# Mutating an antibody Fv against holo-[acyl-carrier-protein] synthase

The target is a bacterial holo-[acyl-carrier-protein] synthase, the enzyme that attaches the phosphopantetheine arm to acyl carrier protein.

Target sequence: MGDFKVIGIGVDLVEVERFRKVLLRTPNIVSRLFRPSEREYAEKAGDPAERYAGRFAVKEATLKSLGLGLGAMPMYDIEVVRESSGKPTLFLHGKAFTRSEEAGVTRWELSITHTDHLAFATVVAL

The site combines a strand surface around T89, L90 and F91, loop residues such as R35 and G94, and helical residues including P36, R39, Y76 and F97.

Starting Fv: VH: EVKLLESGPGLVQPSQTLSLTCTVSGFSLTNYRLSWVRQPPGKGLEWIAAIYNSRAEYYNSALKSRLSINRDTSKSQVFLKMNSLQTEDTAIYFCTRETGVEGMAYWGPGTMVTVSS VL: DIQMTQSPPSLSASLGDKVTITCQASQDIRDEVAWYQQKPGKAPRQLIRYASDLDLGTPSRFSGSGSGRDFSFSISNVASEDIASYYCLQYYSYPTFGAGTKLEIK

Here is the predicted structure of the unmutated complex.
């Protein structure tokens, strides 16, 4: 195994039903939080709220992995993309990219899982 | 310094498969997309496909059924294949790099592909 | 897909003029627009990112503005080296270019 360091680890857990209510209650929130590719992926599901909750959990976990709080960067700048295998990864925009460069991050690893009620994400900054 | 260089067959016949290579050097491995953009003679620019450093792939929806993109990190190369070529596919093909803060700031010189019987 | 309607398709200017090129997006794309200059036989060169931010090395006579759906690109004090085609690009979603504007000096 080569030499690498873990810069940080973040986890986040999102209650799907609570998040669904937020999406319904706040019509512009989807466009404020999610990039077009993320919306396209979520809207193809039978239950878009579950996919949105997972993406949101990744964005929160990404902030936590850098030791940052809500408002440190737009959640929109943390894009969850999918490899052809379906594996999730990140593409960072704007301030999110700048912050990750300042922290010395060279690679991101993440995983998303869910139950009927919860979406859970783990993000490792390397 | 960032460098991108396209290579391809030049002249191909209709119905054949186009294979293009972009050889890259001198840029960060952490957060980028490499895109292919084409330009028919005397016409505008058309984005056709991208591959991320994470190997995620994206395609122009009108062309998706004919395209594949992949990479060989050991040779610093990105490949584009386009099946079922037609004369309308005649264009200069550019490889370009973008990051989350700069758009498509780095371009290769382009390679001309002529599809002709 | 997001359409970028660029106008005019061509324009002719005298040295020292100010010229303006516009792009209208088919939907709100925030400020995720770049502007490119392309000289004959060359690859495009990015001049502006995020609608209004000049790239390093872009002369200050170039400017961009706009957000949402309506974007403008201007060249003040047009010089002979500005003879080129100019393109907008949205990178909010899958990238799409405007049709281009050819600038000539009369």
């Amino acid at each position: 195994m080569g030499d690498f360091k873990v810069i940080g680890i973040g986890v986040d857990l999102v209650e799907v039903e609570r998040f669904r209510k937020v999406l319904l209650r706040t019509p512009n929130i989807v466009s404020r939080l999610f990039r077009p590719s993320e919306r396209e992926y979520a809207e193809k599901a039978g239950d878009p709220a579950e996919r949105y909750a997972g993406r949101f959990a990744v964005k929160e976990a990404t902030l936590k992995s850098l030791g940052l709080g809500l408002g440190a960067m737009p959640m929109y700048d943390i894009e969850v993309v999918r490899e052809s295998s379906g594996k999730p990864t990140l593409f960072l925009h704007g301030k999110a990219f700048t912050r990750s460069e300042e922290a010395g991050v060279t690679r991101w690893e993440l995983s998303i899982t869910h139950t009927d009620h919860l979406a859970f994400a783990t993000v490792v900054a390397l | 310094e960032v460098k991108l260089l396209e290579s391809g067959p030049g002249l191909v016949q209709p119905s054949q498969t186009l294979s293009l290579t972009c050889t890259v050097s001198g840029f960060s491995l952490t957060n980028y997309r490499l895109s292919w953009v084409r330009q028919p003679p005397g016409k505008g620019l058309e984005w056709i496909a991208a591959i991320y450093n994470s190997r995620a792939e994206y395609y122009n929806s009108a062309l998706k059924s004919r395209l594949s993109i992949n990479r060989d990190t050991s040779k610093s190369q990105v490949f584009l294949k386009m099946n079922s070529l037609q004369t309308e596919d005649t264009a200069i093909y550019f490889c370009t790099r973008e990051t989350g803060v700069e758009g498509m700031a780095y371009w290769g010189p382009g390679t001309m592909v002529t599809v002709s019987s | 897909d997001i359409q970028m309607t660029q106008s005019p398709p061509s324009l002719s200017a005298s040295l020292g003029d100010k010229v303006t090129i516009t792009c209208q997006a088919s939907q709100d794309i925030r400020d995720e627009v770049a502007w490119y200059q392309q000289k004959p036989g060359k690859a495009p060169r990015q001049l502006i990112r995020y609608a209004s931010d000049l790239d390093l090395g872009t002369p200050s006579r170039f400017s961009g503005s706009g957000s949402g759906r309506d974007f403008s690109f201007s060249i003040s004090n047009v010089a002979s080296e500005d003879i080129a085609s100019y393109y907008c690009l949205q990178y909010y979603s899958y990238p799409t270019f405007g049709a281009g504007t050819k600038l000539e000096i009369k």

Binder residues carry VH or VL; unprefixed residues are the target's. Numbering is sequential along each chain. Every structure here, and every gain, loss or neutral effect, is a computational estimate rather than a measurement. Each variant is built on and compared with the incumbent, the best design so far.

## VH N31E

VH N31, in CDR-H1, lies against F91, L92 and F97 and hydrogen-bonds to the L92 backbone. With glutamate there, the modelled interface deteriorates sharply. No reliable pose emerges. A carboxylate probably suits this greasy patch poorly, and it cannot donate a hydrogen bond as the amide can.

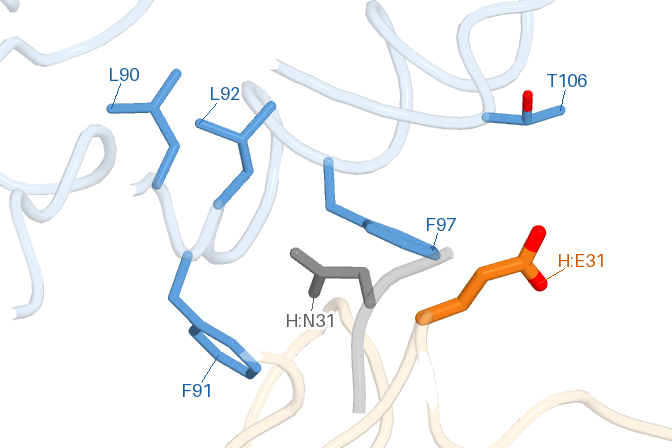
VH N31E near F91, L92 and F97, with the old side chain gray, the new one orange and target residues blue. These views use one predicted model apiece and draw its polar contacts as dashes; only those that persist from model to model count as bonds in the text.

## VH T30I and Y52F, VL R30F and Y50T

VH T30 rests on T106, VH Y52 on V81 and F91, and VL R30 on Y76, while VL Y50 grazes G94. The variant is strongly disfavored by the calculation.

VH I30 only brushes T106, VH F52 meets L90 and F91, VL F30 stays on Y76, and VL T50 has no persistent partner. The Fv shifts, losing the VH S54 contact with T89, the VH Y58 contact with S37 and the backbone bond between VH G100 and G94. That displacement may explain the result, but no single mutation can be blamed.

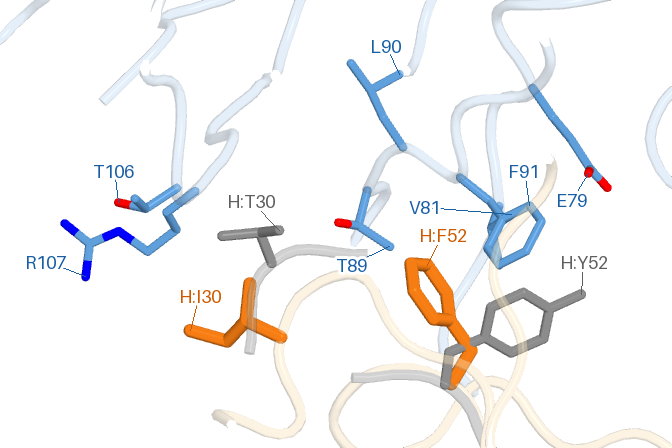
VH Y52F and T30I near V81, L90, F91 and T106.

## VH N31D, VL Y94R

Here VH N31, with its bond to the L92 backbone, is replaced along with VL Y94, which hydrogen-bonds to E40 from CDR-L3. The pair is far inferior by the score, and the pose is uncertain. Aspartate preserves asparagine's size, so a second poor result with an acid suggests that charge is the trouble, though the VL arginine could also contribute.

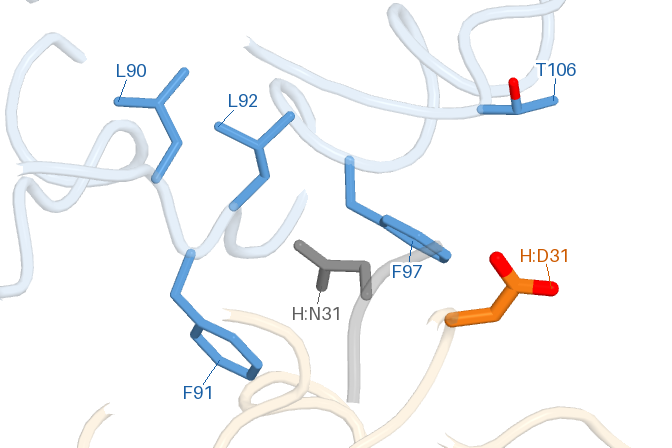
VH N31D, laid onto the earlier design's pose, near F91, L92 and F97.

## VH N53G and M104F

Neither VH N53 in CDR-H2 nor VH M104 in CDR-H3 has a lasting contact with the target. The modelled interface improves, and this variant becomes the incumbent.

VH G53 just reaches E83, and VH F104 makes no steady contact. The larger changes are elsewhere: VH Y52 gains packing on T89 and a hydrogen bond to the L90 backbone, and VH N31 bonds to the T106 backbone. Packing is lost between VH S54 and T89, VH Y58 and S37, and VL Y92 and Y76. Glycine may let CDR-H2 settle against the strand, or phenylalanine may adjust the Fv internally; the two are not tested separately.

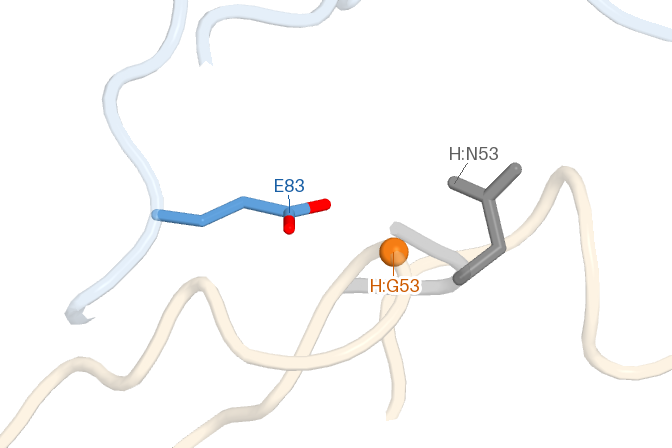
VH N53G beside E83.

## VH Y58R, VL R30Y

VH Y58 now only skims V81, and VL R30, in CDR-L1, lies against Y76. The calculation heavily disfavors this exchange of tyrosine and arginine and cannot place the Fv with confidence. Such modest contacts do not explain so large a drop.

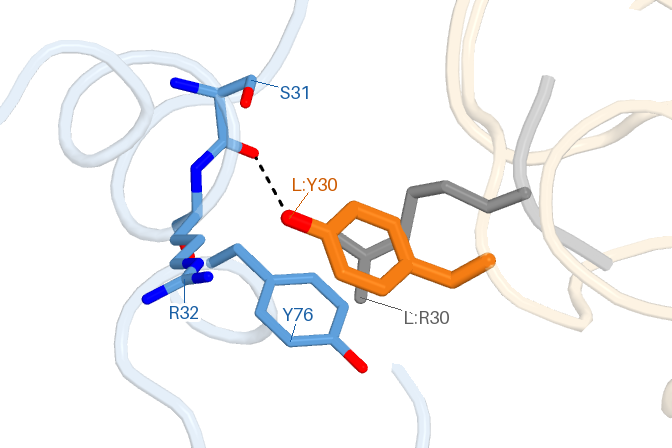
VL R30Y near S31, R32 and Y76.

## VH T30V and Y52E

VH T30 has no stable partner in the incumbent, whereas VH Y52 covers T89, L90 and F91 and bonds to the L90 backbone. This variant scores far below the incumbent, with no dependable pose. Glutamate is the likelier cause, since it replaces both a broad ring and a hydrogen-bond donor with a charge.

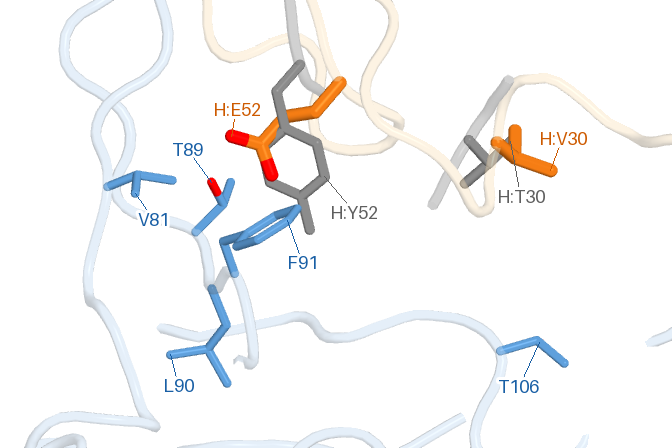
VH Y52E and T30V near T89, L90, F91 and T106.

## VH Y52E, VL Y92E

The same strand-covering VH tyrosine is mutated together with VL Y92, which sits on P36, hydrogen-bonds to R39 and bonds to R35 through its own backbone. The modelled interface deteriorates severely, leaving no trustworthy pose. An acid might seem a natural partner for those arginines, but it gives up the ring on P36. With VH Y52E also present, its own cost is unknown.

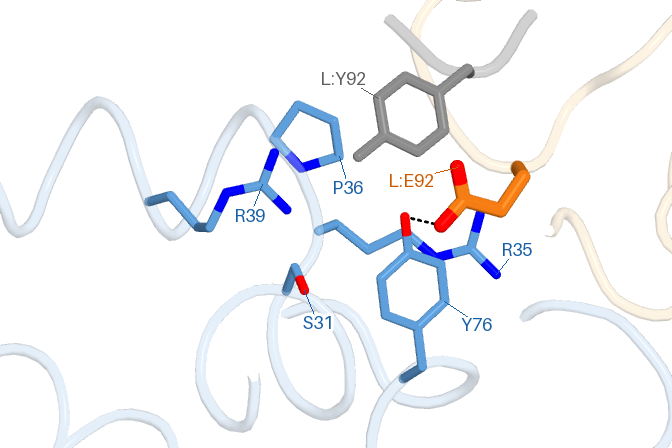
VL Y92E near R35, P36 and R39.

## VH S54G, R55Y and G100R, VL R30K

VH S54 hydrogen-bonds to E83 through side chain and backbone, and VH R55 uses its backbone to bond to S84. VH G100 pairs main chain to main chain with G94, and VL R30 leans on Y76. The set is much inferior by the score, and its placement is unresolved. One plausible culprit is VH G100R, since so close a backbone approach may leave little room for a side chain.

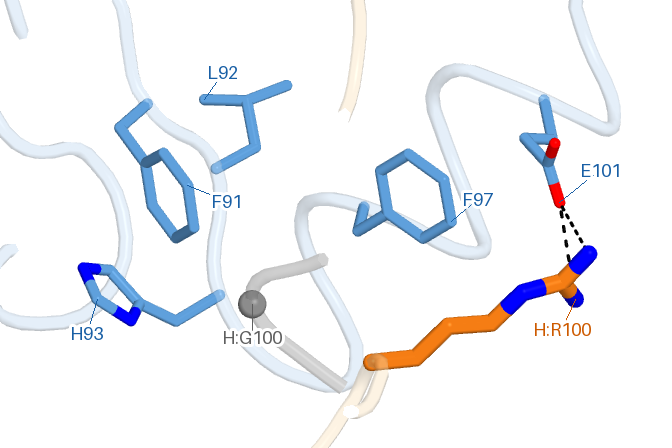
VH G100R near F91, H93, F97 and E101.

## VH Y58F

This mutation removes only the hydroxyl from a CDR-H2 ring at the fringe of V81. It is disfavored by the calculation. The phenylalanine still skims V81, and VH N31 gains packing on T106, so the contacts do not account for the decline.

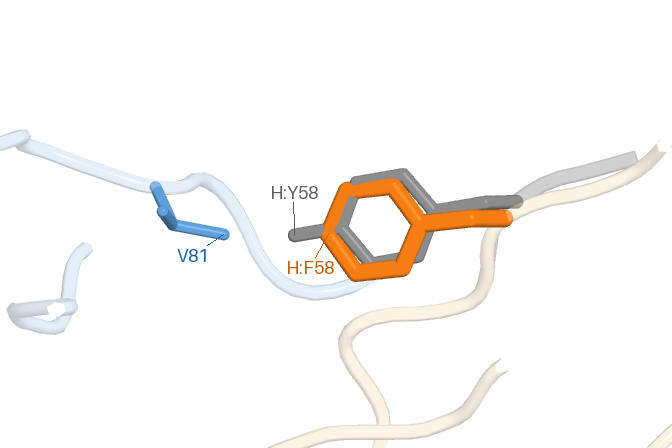
VH Y58F beside V81.

## VH R33S, Y52H, G53S and Y58R

VH R33 lies on F91 and VH Y52 spans T89 to F91, while VH G53 and VH Y58 lightly touch E83 and V81, respectively. Together the mutations make the modelled interface deteriorate badly. There is no credible pose to inspect, but shrinking both side chains on F91 could well uncover the middle of the site.

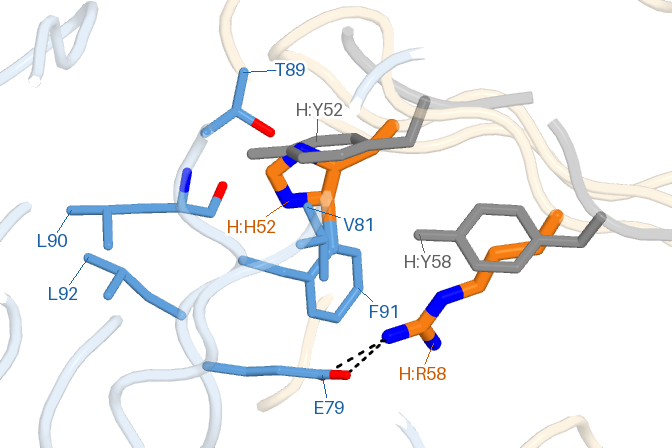
VH Y52H and Y58R near V81, T89, L90 and F91.

## VH T30R, R55Q and A56M, VL Y92S

VH T30 makes no regular contact, the VH R55 backbone bonds to S84, VH A56 sits against E83, and VL Y92 engages R35, P36 and R39. The variant is decidedly disfavored, by a wide margin, and yields no convincing pose. Serine probably cannot cover P36 as tyrosine does, and methionine may crowd E83, though neither effect is isolated.

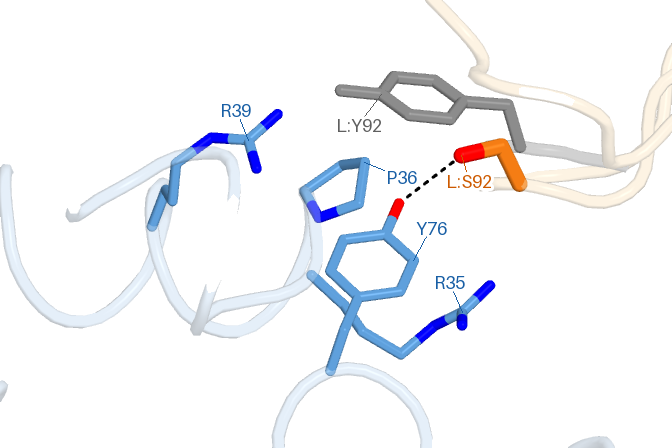
VL Y92S near R35, P36 and R39.

## VH S54E

VH S54, in CDR-H2, holds E83 with both its hydroxyl and its backbone. The glutamate variant is superior by the score and takes over as incumbent.

Only the backbone bond remains. Giving up a hydrogen bond and placing one acid near another would ordinarily look costly, and the contacts leave the gain unexplained. They do suggest that the hydroxyl is dispensable.

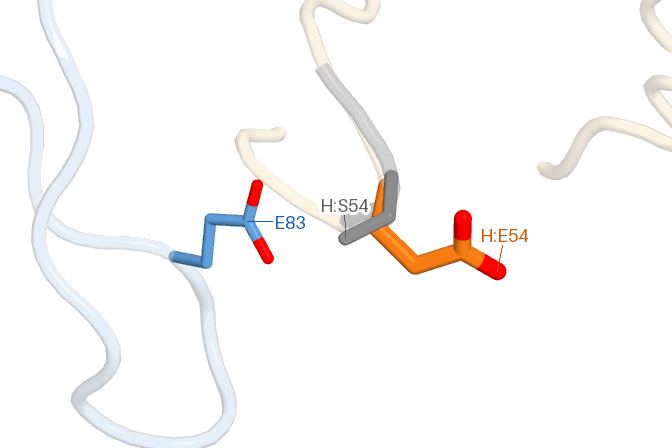
VH S54E beside E83.

## VH E57T and E98R

VH E57 in CDR-H2 has no consistent target contact; VH E98 in CDR-H3 rests on F91. The modelled interface deteriorates. VH T57 likewise finds no partner and VH R98 still lies on F91, but VL E32 loses a hydrogen bond to Y76. That loss may contribute, as may the added positive charge.

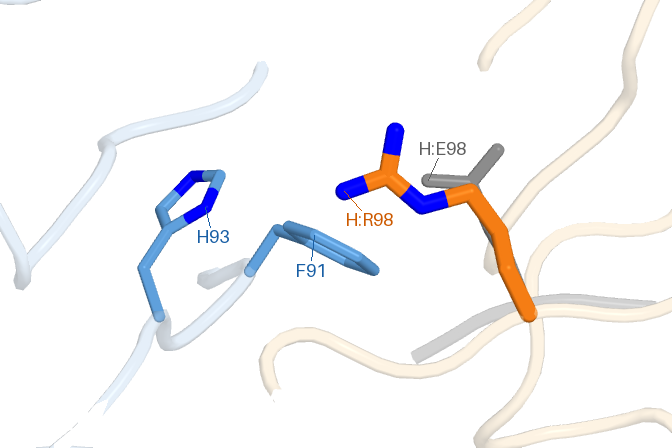
VH E98R near F91 and H93.

## VH E98R

Now VH E98, the acid on F91, is changed alone. The result is inferior by the score. The arginine ends up close to R35, so repulsion between like charges is a reasonable inference, at least in these surroundings.

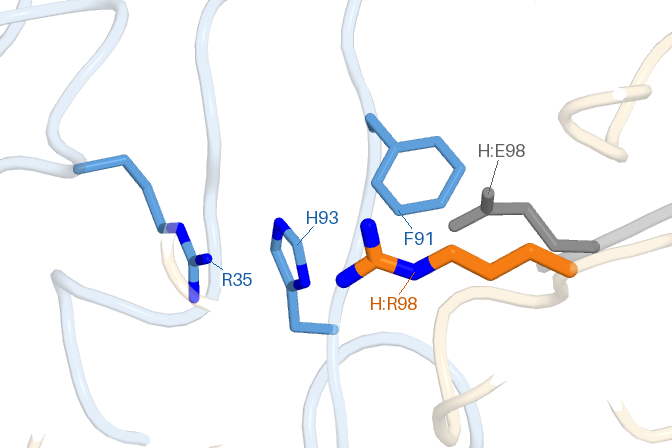
VH E98R near R35, F91 and H93.

## VL E32S and Y91G

VL E32 forms a salt bridge with R35 and hydrogen-bonds to Y76, and the VL Y91 backbone also bonds to R35. The calculation strongly disfavors the pair and gives no firm pose. Serine removes the countercharge to R35, while glycine may loosen CDR-L3; either could undermine this side of the interface.

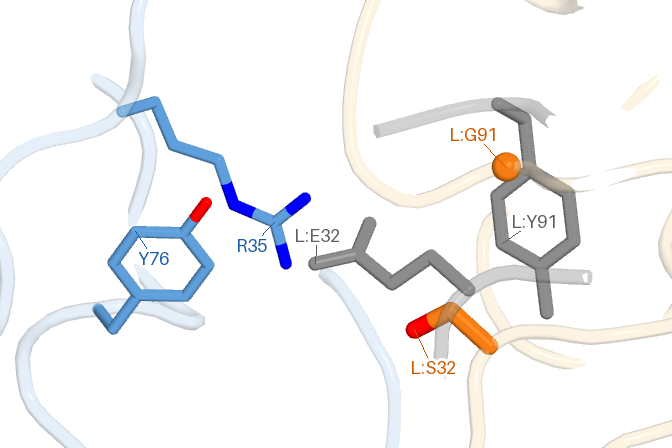
VL E32S and Y91G near R35 and Y76.

## VH R33K, Y58F, E98R and T99D

VH R33 and VH E98 both contact F91, VH Y58 brushes V81, and VH T99 lies against F97. The combination is favored by the calculation and becomes the incumbent.

VH K33 stays on F91, VH F58 by V81 and VH D99 on F97. VH R98 is again near R35, and VH E102 gains a hydrogen bond to H93. Since VH Y58F and VH E98R each scored worse alone, context evidently matters. The aspartate may offset the neighbouring arginine's charge, or lysine may make room for it, but neither can be credited individually.

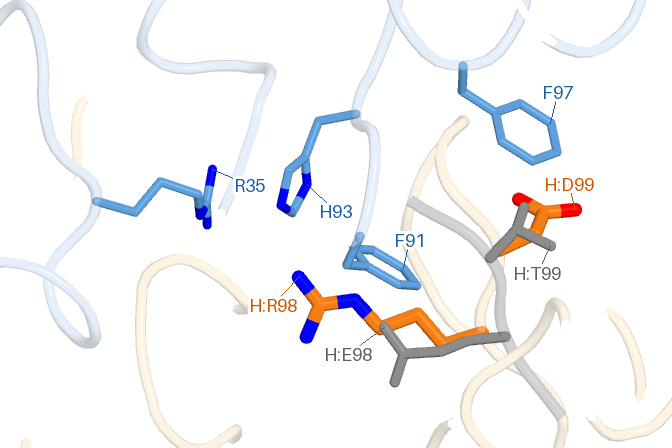
VH E98R and T99D near R35, F91, H93 and F97.

## The resulting Fv

That last variant is the best overall, far superior to the start by the score and with a confidently predicted interface. It carries VH R33K, N53G, S54E, Y58F, E98R, T99D and M104F, with VL unchanged.

Final Fv: VH: EVKLLESGPGLVQPSQTLSLTCTVSGFSLTNYKLSWVRQPPGKGLEWIAAIYGERAEFYNSALKSRLSINRDTSKSQVFLKMNSLQTEDTAIYFCTRRDGVEGFAYWGPGTMVTVSS VL: DIQMTQSPPSLSASLGDKVTITCQASQDIRDEVAWYQQKPGKAPRQLIRYASDLDLGTPSRFSGSGSGRDFSFSISNVASEDIASYYCLQYYSYPTFGAGTKLEIK

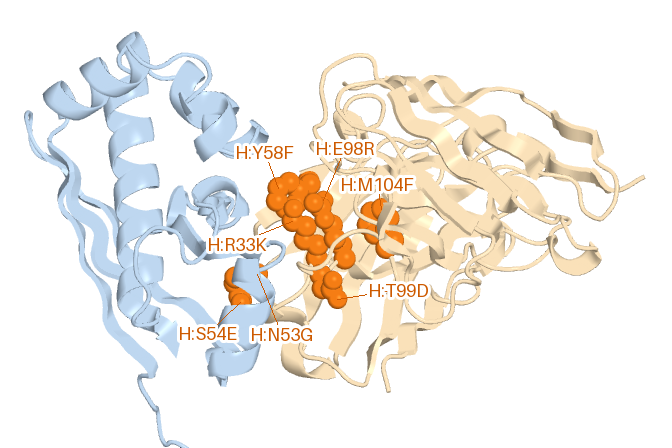
The final complex, with the target pale blue, the binder pale orange and side chains that differ from the start as orange spheres.

## What this target wants

On the strand, the predictions favor tyrosine at VH 52, covering T89 to F91 and bonding to the L90 backbone, with a long side chain at VH 33 on F91. CDR-H2 meets E83 and S84 largely through its backbone, with glycine at VH 53, glutamate at VH 54 and alanine at VH 56. In CDR-H3, the favored arrangement pairs VH G100 with G94, lays VH D99 and V101 on F97, and bonds VH E102 to H93. In the light chain, it keeps an acid at VL 32 for R35, tyrosine at VL 92 for P36 and R39, and VL R30 against Y76.

The predictions argue against an acid at VH 31, which holds an asparagine resting on T106, and against VH E98R or Y58F alone. Variants replacing VH Y52, VH G100, VL E32 or VL Y92 all fare much worse, although always alongside other mutations. Keeping those residues while varying their neighbours is the approach the calculations support.